# Substitutions in an antibody Fv directed at a ubiquitin-like domain

A loop tryptophan, surrounded by side chains from both antibody chains, marks the centre of this site on the target, a ubiquitin-like domain-containing protein from the BOP clade. All structures and binding effects described here are computed, not measured.

Target sequence: MEVTFERTKQQAFTLEIWYFSTVRQVKELVMQKTDIPVESQRLFLRGKELVDDDKGVQDYSVVEGSRILVVRRRPPAARRAET

Starting Fv: VH: QVQLVESGGGVVQPGRSLRLSCAASGFTFSKHVMHWVRQAPGKGLEWVALILGKGTQKYYADSVKGRFTISRDNSKNTVYLQVNTLRAEDTALYYCARAQVGKGRIRSVFLDYWGQGTLVTVSS VL: QSVLTQPPSVSAAPGQMVTISCSGSSSNIGSNGVSWYQHLPGTAPKLLIYDNNKRPSGIPDRFSGSKSGTSVTLGITGLQTGDEADYYCGTWDLSLSAFVFGGGTKLTVL

Here is the predicted structure of the unmutated complex.
Amino acid sequence: MEVTFERTKQQAFTLEIWYFSTVRQVKELVMQKTDIPVESQRLFLRGKELVDDDKGVQDYSVVEGSRILVVRRRPPAARRAET
Amino acid sequence: QVQLVESGGGVVQPGRSLRLSCAASGFTFSKHVMHWVRQAPGKGLEWVALILGKGTQKYYADSVKGRFTISRDNSKNTVYLQVNTLRAEDTALYYCARAQVGKGRIRSVFLDYWGQGTLVTVSS
Amino acid sequence: QSVLTQPPSVSAAPGQMVTISCSGSSSNIGSNGVSWYQHLPGTAPKLLIYDNNKRPSGIPDRFSGSKSGTSVTLGITGLQTGDEADYYCGTWDLSLSAFVFGGGTKLTVL
């Protein structure tokens, strides 16, 4: 299925992903495209975070044409240093 | 009419390599996930690998990870299996199959068309 | 040893009925639709059942499928000598990130 990944202030990109992908496997594809480490990614579908990396993306209602927001988390200490 | 024709099998020594091919016709090849499945003599079916229609993702059985590579050329309607570092246990009839995914509420994948297979024999 | 467990063999007379079981887990049969394949000697495998209980075009209704929890069953009624084959269940396993087959069941029609 084709899924579009959006980032704040970045151009969106579309990937073909396996229907049986886990959230972790999708984050791995996003890492290959963006260089954002898997552990630093937060993925959102219509404002709901895909929180369990071991769940299938279809358990979060990801379907053909879904748009997923990619947010990079920072280490708590680093986030405070940059604010 | 959907057709899948495998080729490239043969007798090889352990540690050698082969490239298997599967020529597809009768459907829009680039829109389908393709699989390789093998059957060793006296054994059951063993799934080997899959590749998505655009080739963006590939999945492998643990028994072949790091040794086998699935690829496709959509301009030639062909899927390939590069089989490296062959072992005696890789001796099998290798099938190419087309996959479908379930369109309803049931999450599923199934292999609706199969080729006749190409035989790989690993012998010293 | 197969991820999906099938009996190694079953047998019955022409005209009778058999069932073939396939047992798995929550990561495969419990989560995903199951397909059944007929493998006649000397031919390619053939899809019999998909999505647990659906038949492709050309498969007679004497072939049926059902699912209960983490197990599925293939039913064959009105057995014919041409039904003598190996039968495999297959599905996606979420934990392995792989397609998995059962070990196969040899049907003998006596």

Numbering is sequential along each chain and follows no antibody scheme. Binder residues are labelled heavy or light, and all others belong to the target. The central Trp18 lies between a strand carrying Glu16 and Ile17 and the loop aromatics Tyr19 and Phe20. Each design is compared with the parent sequence, meaning the best one so far.

## 1. Heavy K54M

Heavy Lys54, in CDR-H2, forms a salt bridge with Glu2 and meets Glu16 through packing and a backbone hydrogen bond. The K54M variant is predicted to bind worse and is dropped. Methionine keeps both Glu16 contacts, so the missing salt bridge is the likely cause.

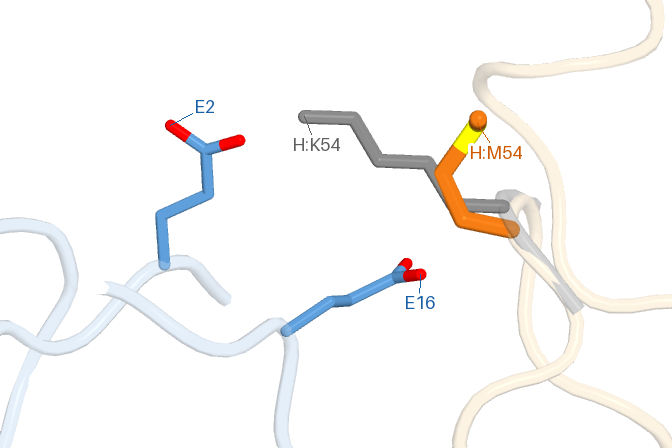
Heavy K54M beside Glu2 and Glu16, with the old side chain gray, the new one orange and target residues blue. Only one of the repeated predictions is pictured each time, with dashes for its possible hydrogen bonds; a bond that most other predictions lack is treated as absent in the text.

## 2. Light S97N

Light Ser97, in CDR-L3, hydrogen-bonds to Gln25 on a target helix. For the S97N variant, predicted affinity stays level, and the parent sequence stands. Asparagine only grazes Gln25, and heavy Gln57 loses its hydrogen bond to the Trp18 backbone, suggesting that neither bond is essential.

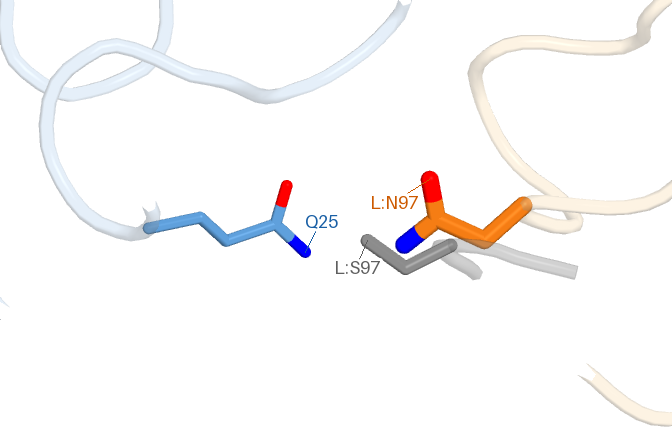
Light S97N beside Gln25.

## 3. Heavy R107S

Heavy Arg107, in CDR-H3, lies against Phe20 and Gln58 and forms a salt bridge with Asp59. With R107S, the modelled binder holds the target about as firmly, so arginine stays. Serine trades those contacts for a backbone hydrogen bond to Gln58, while CDR-H2 hydrogen bonds rearrange. This salt bridge apparently adds little.

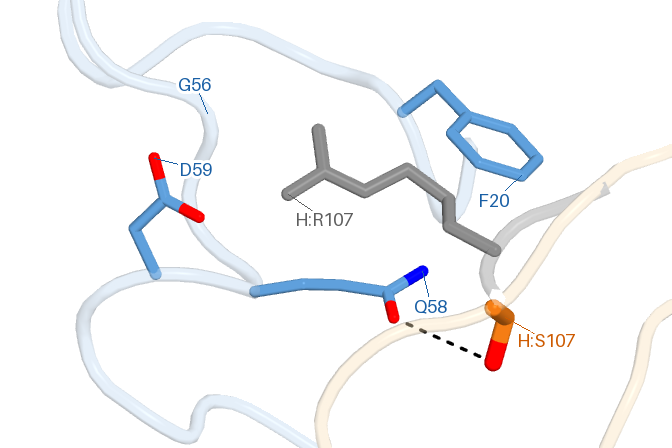
Heavy R107S with Phe20, Gln58 and Asp59.

## 4. Light W92V

Light Trp92, in CDR-L3, rests against Trp18 and Phe20. When W92V is introduced, computed affinity holds, and the parent sequence is kept. Valine still reaches both rings. New contacts elsewhere with Tyr19, Phe20 and Gln58 may offset others lost at Glu16 and Trp18.

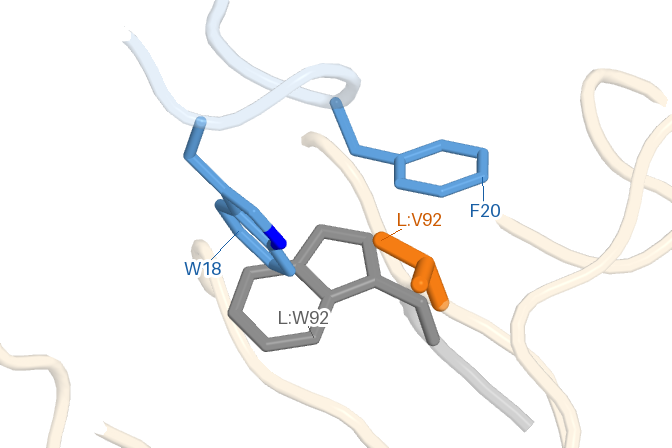
Light W92V with Trp18 and Phe20.

## 5. Light L94I

Light Leu94, in CDR-L3, only brushes Phe20. With L94I, the binder is expected to bind much as before, and leucine is retained. Isoleucine makes no lasting target contact, but there is probably little to lose.

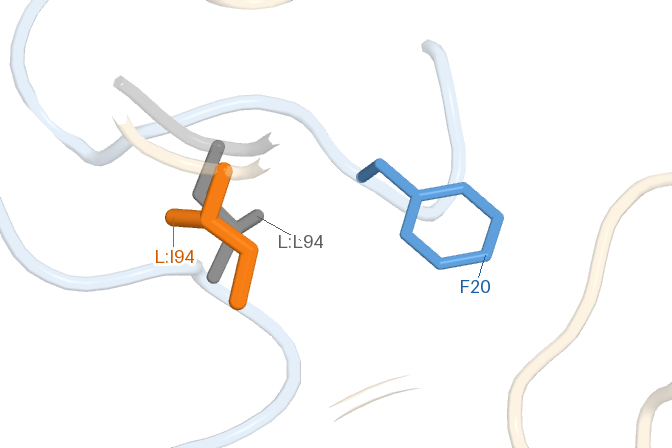
Light L94I near Phe20.

## 6. Heavy L52P

Heavy Leu52, in CDR-H2, lies across Glu16, Ile17 and Trp18. The L52P variant binds worse in the prediction and is set aside. Proline touches only Glu16, and a new backbone hydrogen bond from heavy Gly55 to that residue seems too little to replace the lost nonpolar packing.

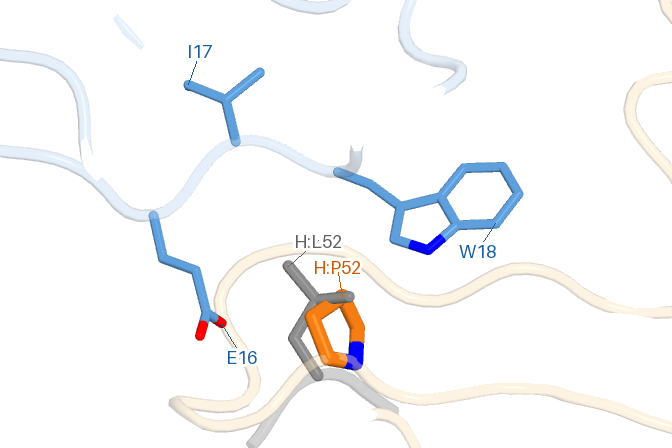
Heavy L52P with Glu16, Ile17 and Trp18.

## 7. Heavy A99L

Heavy Ala99, in CDR-H3, has no stable contact with the target. For the A99L variant, predicted affinity rises, and it becomes the parent sequence. Leucine reaches Trp18, and light Leu94 now settles against Phe20. The longer nonpolar side chain probably fills space beside the indole ring that alanine leaves open.

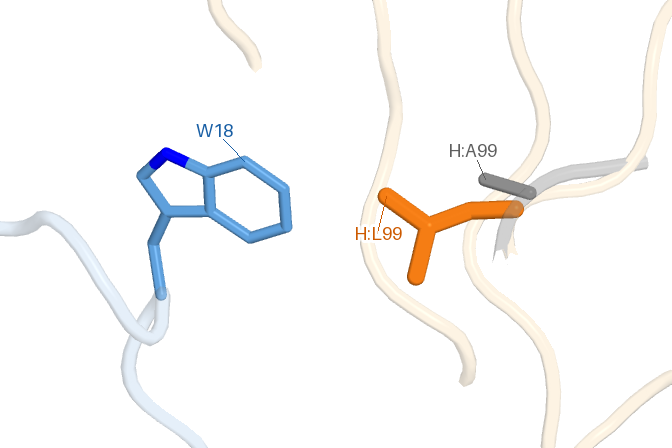
Heavy A99L beside Trp18.

## 8. Heavy L50W

Heavy Leu50, in CDR-H2, also borders Trp18. With L50W, the modelled binder holds the target less firmly, so leucine stays. The new ring still meets Trp18, but heavy Leu52 loses Ile17, and heavy Thr56 and Gln57 lose their hydrogen bonds to the target backbone, the latter finding another at Glu16. The added bulk likely displaces the loop.

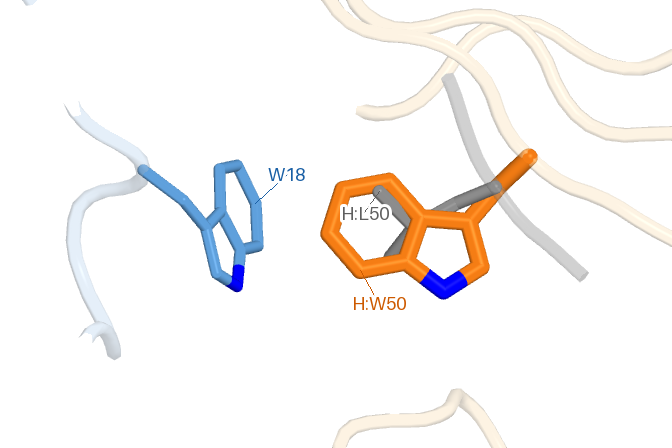
Heavy L50W beside Trp18.

## 9. Heavy L52K

Heavy Leu52 still spans Glu16, Ile17 and Trp18. When L52K is introduced, computed affinity falls sharply, and the design is discarded. Lysine keeps only Trp18, heavy Gly53 and Lys54 lose their backbone hydrogen bonds to Glu16, and the Glu2 salt bridge breaks. A charge in this packed position plausibly unseats CDR-H2, outweighing packing gained by heavy Val101 and light Leu94.

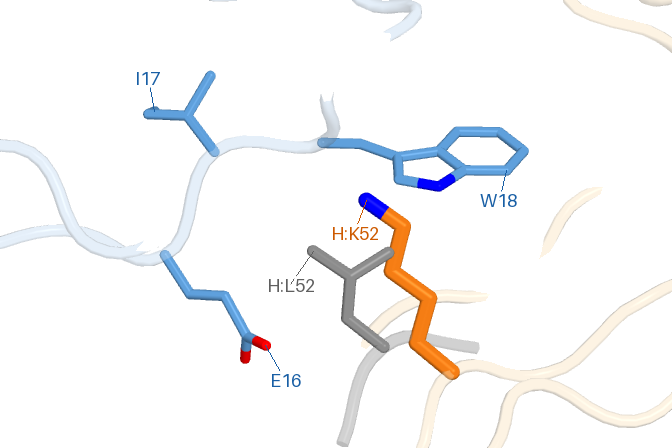
Heavy L52K with Glu16, Ile17 and Trp18.

## 10. Heavy K54R

Heavy Lys54 pairs with Glu2 and contacts Glu16. With K54R, the binder is expected to bind about as before, leaving the parent sequence unchanged. Arginine reproduces the salt bridge and the Glu16 contacts. Taken with methionine, this suggests that positive charge matters more than exact shape.

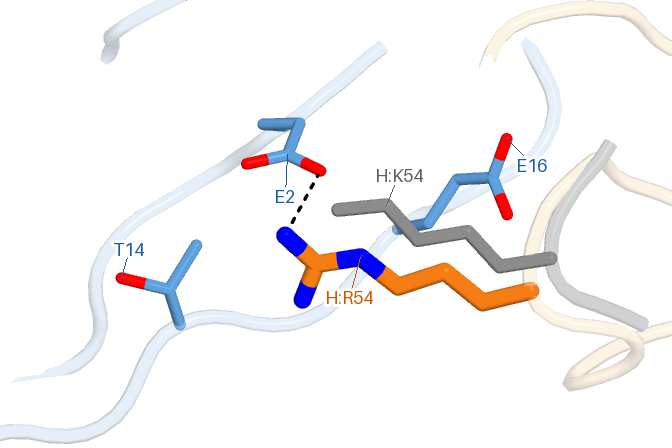
Heavy K54R with Glu2, Thr14 and Glu16.

## 11. Light F99Y

Light Phe99, in CDR-L3, makes no persistent target contact. The F99Y variant is predicted to bind about the same and is not adopted. Tyrosine likewise stays off the target. Hydrogen bonds from heavy Tyr59 to Ser21 and light Ser97 to Gln25 disappear at no evident cost.

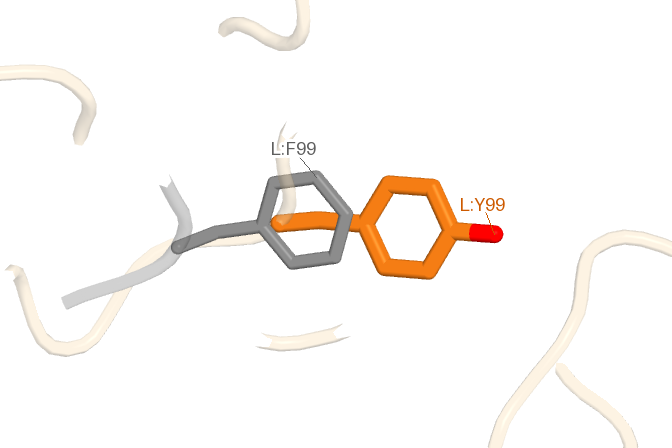
Light F99Y, with no target residue near enough to draw.

## 12. Heavy L52Y

Tyrosine replaces heavy Leu52 where it covers Glu16, Ile17 and Trp18. For this variant, predicted affinity falls steeply, and leucine is retained. Tyrosine keeps that packing and adds hydrogen bonds to the backbone of Ile17, Trp18 and Tyr19. However, heavy Thr56 and Gln57 lose their own bonds to the target backbone, and the latter leaves Leu29. The ring may crowd its neighbours, though the contacts alone do not explain so large a drop.

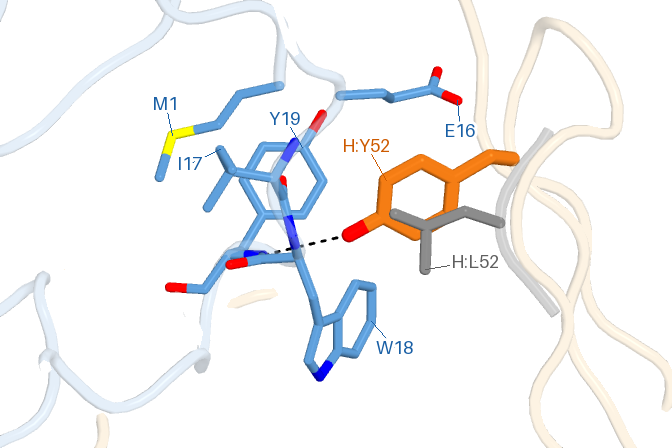
Heavy L52Y with Glu16, Ile17, Trp18 and Tyr19.

## 13. Light S97L

Light Ser97 offers a hydrogen bond to Gln25. With S97L, the modelled binder holds the target about as firmly, and serine stays. Leucine scarcely reaches Gln25, while heavy Lys54 loses its Glu16 packing and heavy Tyr59 its Ser21 bond. As with asparagine, the serine's bond appears dispensable.

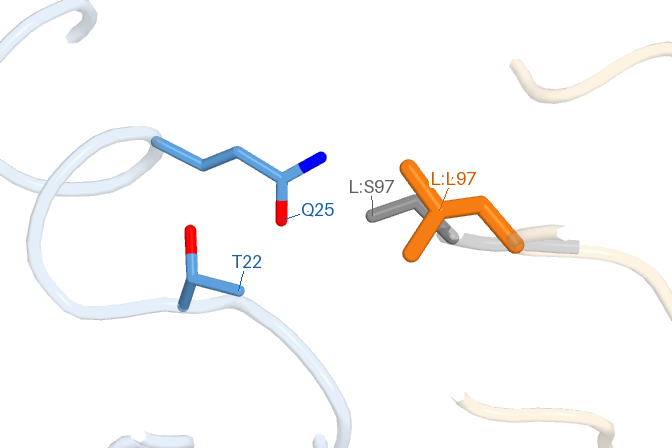
Light S97L with Thr22 and Gln25.

## 14. Heavy G55N

Heavy Gly55, in CDR-H2, makes glancing contact with Glu16. When G55N is introduced, computed affinity holds, and the parent sequence stands. Asparagine is similarly peripheral, which may explain the tolerance, although some contacts elsewhere with Glu16, Ser21 and Gln25 lapse.

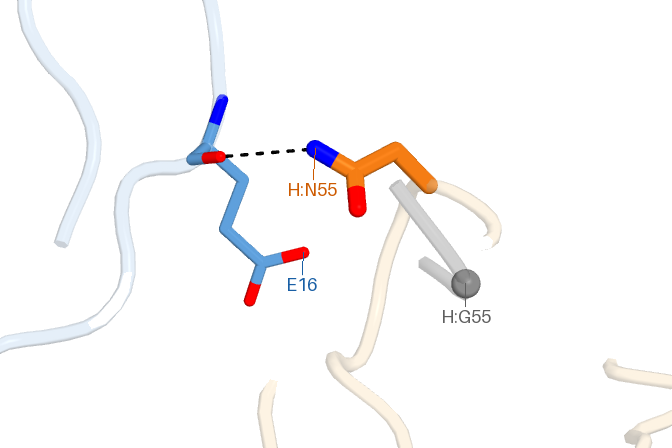
Heavy G55N near Glu16.

## 15. Heavy R107I

In the current parent sequence, heavy Arg107 touches Gln58 and pairs with Asp59. With R107I, the binder is expected to bind more tightly, and the substitution is carried forward alongside heavy A99L. Isoleucine gives up both contacts and lies against Tyr19. Heavy Gln57 gains a hydrogen bond to Ser21, while light Ser97 loses its bond to Gln25. Since serine here is neutral, albeit in the earlier parent, the gain probably reflects nonpolar packing more than removal of the charge.

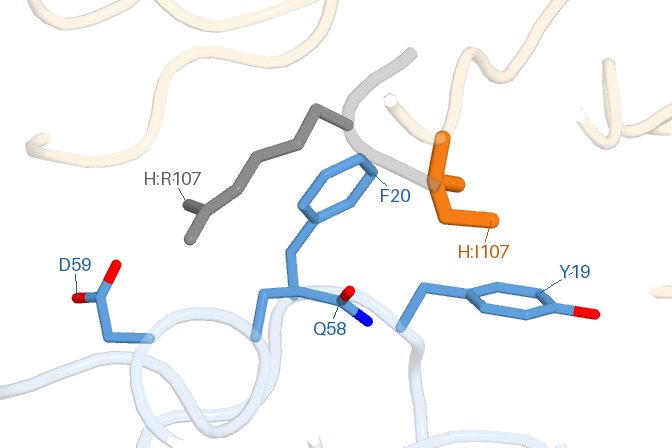
Heavy R107I with Tyr19, Phe20, Gln58 and Asp59.

## 16. Heavy L52I

Heavy Leu52 retains its contacts with Glu16, Ile17 and Trp18. The L52I variant is predicted to bind about the same and is not taken up. Isoleucine covers the same residues, although heavy Thr56 and Tyr59 lose hydrogen bonds to Glu16 and Ser21, respectively. A nonpolar side chain of leucine's size seems to suffice.

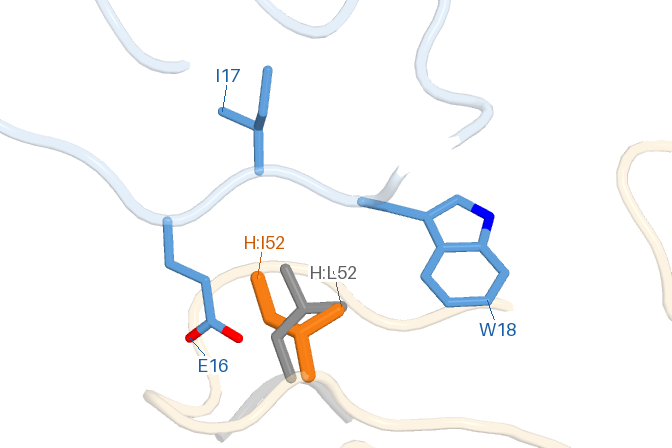
Heavy L52I with Glu16, Ile17 and Trp18.

## 17. Heavy T56Y

Heavy Thr56, in CDR-H2, hydrogen-bonds to the Glu16 backbone. For the T56Y variant, predicted affinity stays level, so threonine remains. Tyrosine forfeits the bond and merely skims Leu29, implying that this position contributes little.

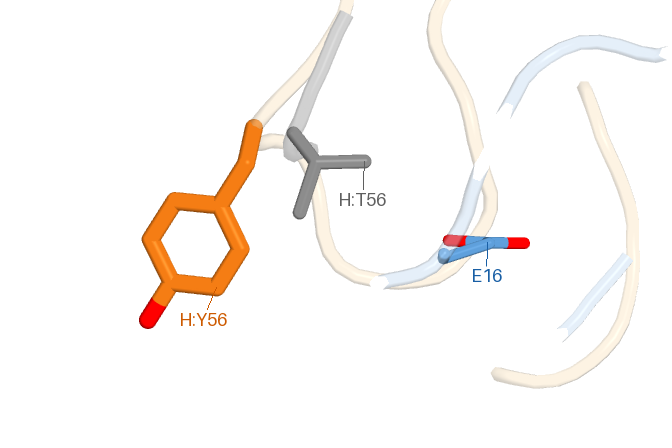
Heavy T56Y near Glu16.

## 18. Heavy Y59Q

Heavy Tyr59, in CDR-H2, presses against Trp18 and Gln25 and hydrogen-bonds to Ser21 and Gln25. With Y59Q, the modelled binder holds the target less firmly, and tyrosine is kept. Glutamine retains only a faint contact with Trp18, which heavy Val109 also ceases to touch. Because other designs lose the Ser21 bond without penalty, the ring's packing is probably the greater loss.

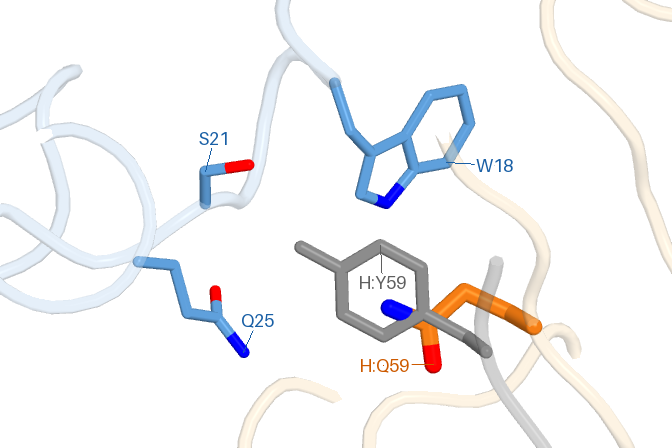
Heavy Y59Q with Trp18, Ser21 and Gln25.

## Final design and preferences of the site

The best design combines heavy A99L and heavy R107I. It is predicted to bind far better than the starting Fv, and its interface is modelled with confidence.

Final Fv: VH: QVQLVESGGGVVQPGRSLRLSCAASGFTFSKHVMHWVRQAPGKGLEWVALILGKGTQKYYADSVKGRFTISRDNSKNTVYLQVNTLRAEDTALYYCARLQVGKGRIISVFLDYWGQGTLVTVSS VL: QSVLTQPPSVSAAPGQMVTISCSGSSSNIGSNGVSWYQHLPGTAPKLLIYDNNKRPSGIPDRFSGSKSGTSVTLGITGLQTGDEADYYCGTWDLSLSAFVFGGGTKLTVL

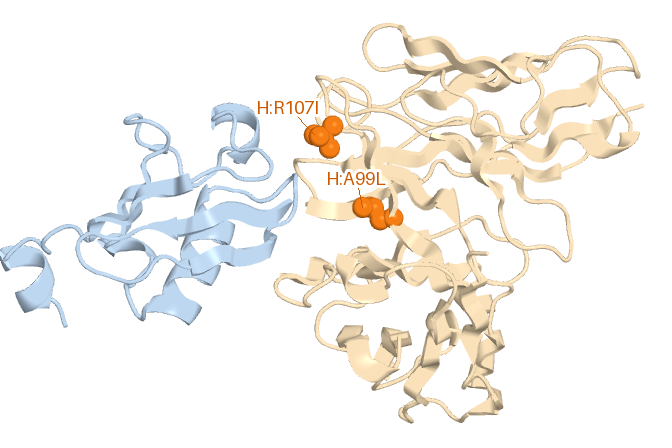
The final complex, with the target pale blue, the binder pale orange and the side chains of heavy A99L and R107I as orange spheres.

The predictions favor a close-fitting nonpolar enclosure for Trp18, built from heavy Val33, Leu50, Leu52, Tyr59, Leu99 and Val109 with light Trp92, where valine also serves. They prefer leucine to alanine at heavy 99, leucine or isoleucine at heavy 52, and the aromatic tyrosine to glutamine at heavy 59. Around this core, they favor isoleucine at heavy 107 against Tyr19 and a positive charge at heavy 54 facing Glu2.

Heavy 55 and 56 and light 94, 97 and 99 tolerate the substitutions tried without predicted benefit, and individual hydrogen bonds are a poor guide to the outcome. The changes to avoid are tryptophan at heavy 50, proline and especially lysine or tyrosine at heavy 52, loss of the charge at heavy 54, and loss of the ring at heavy 59.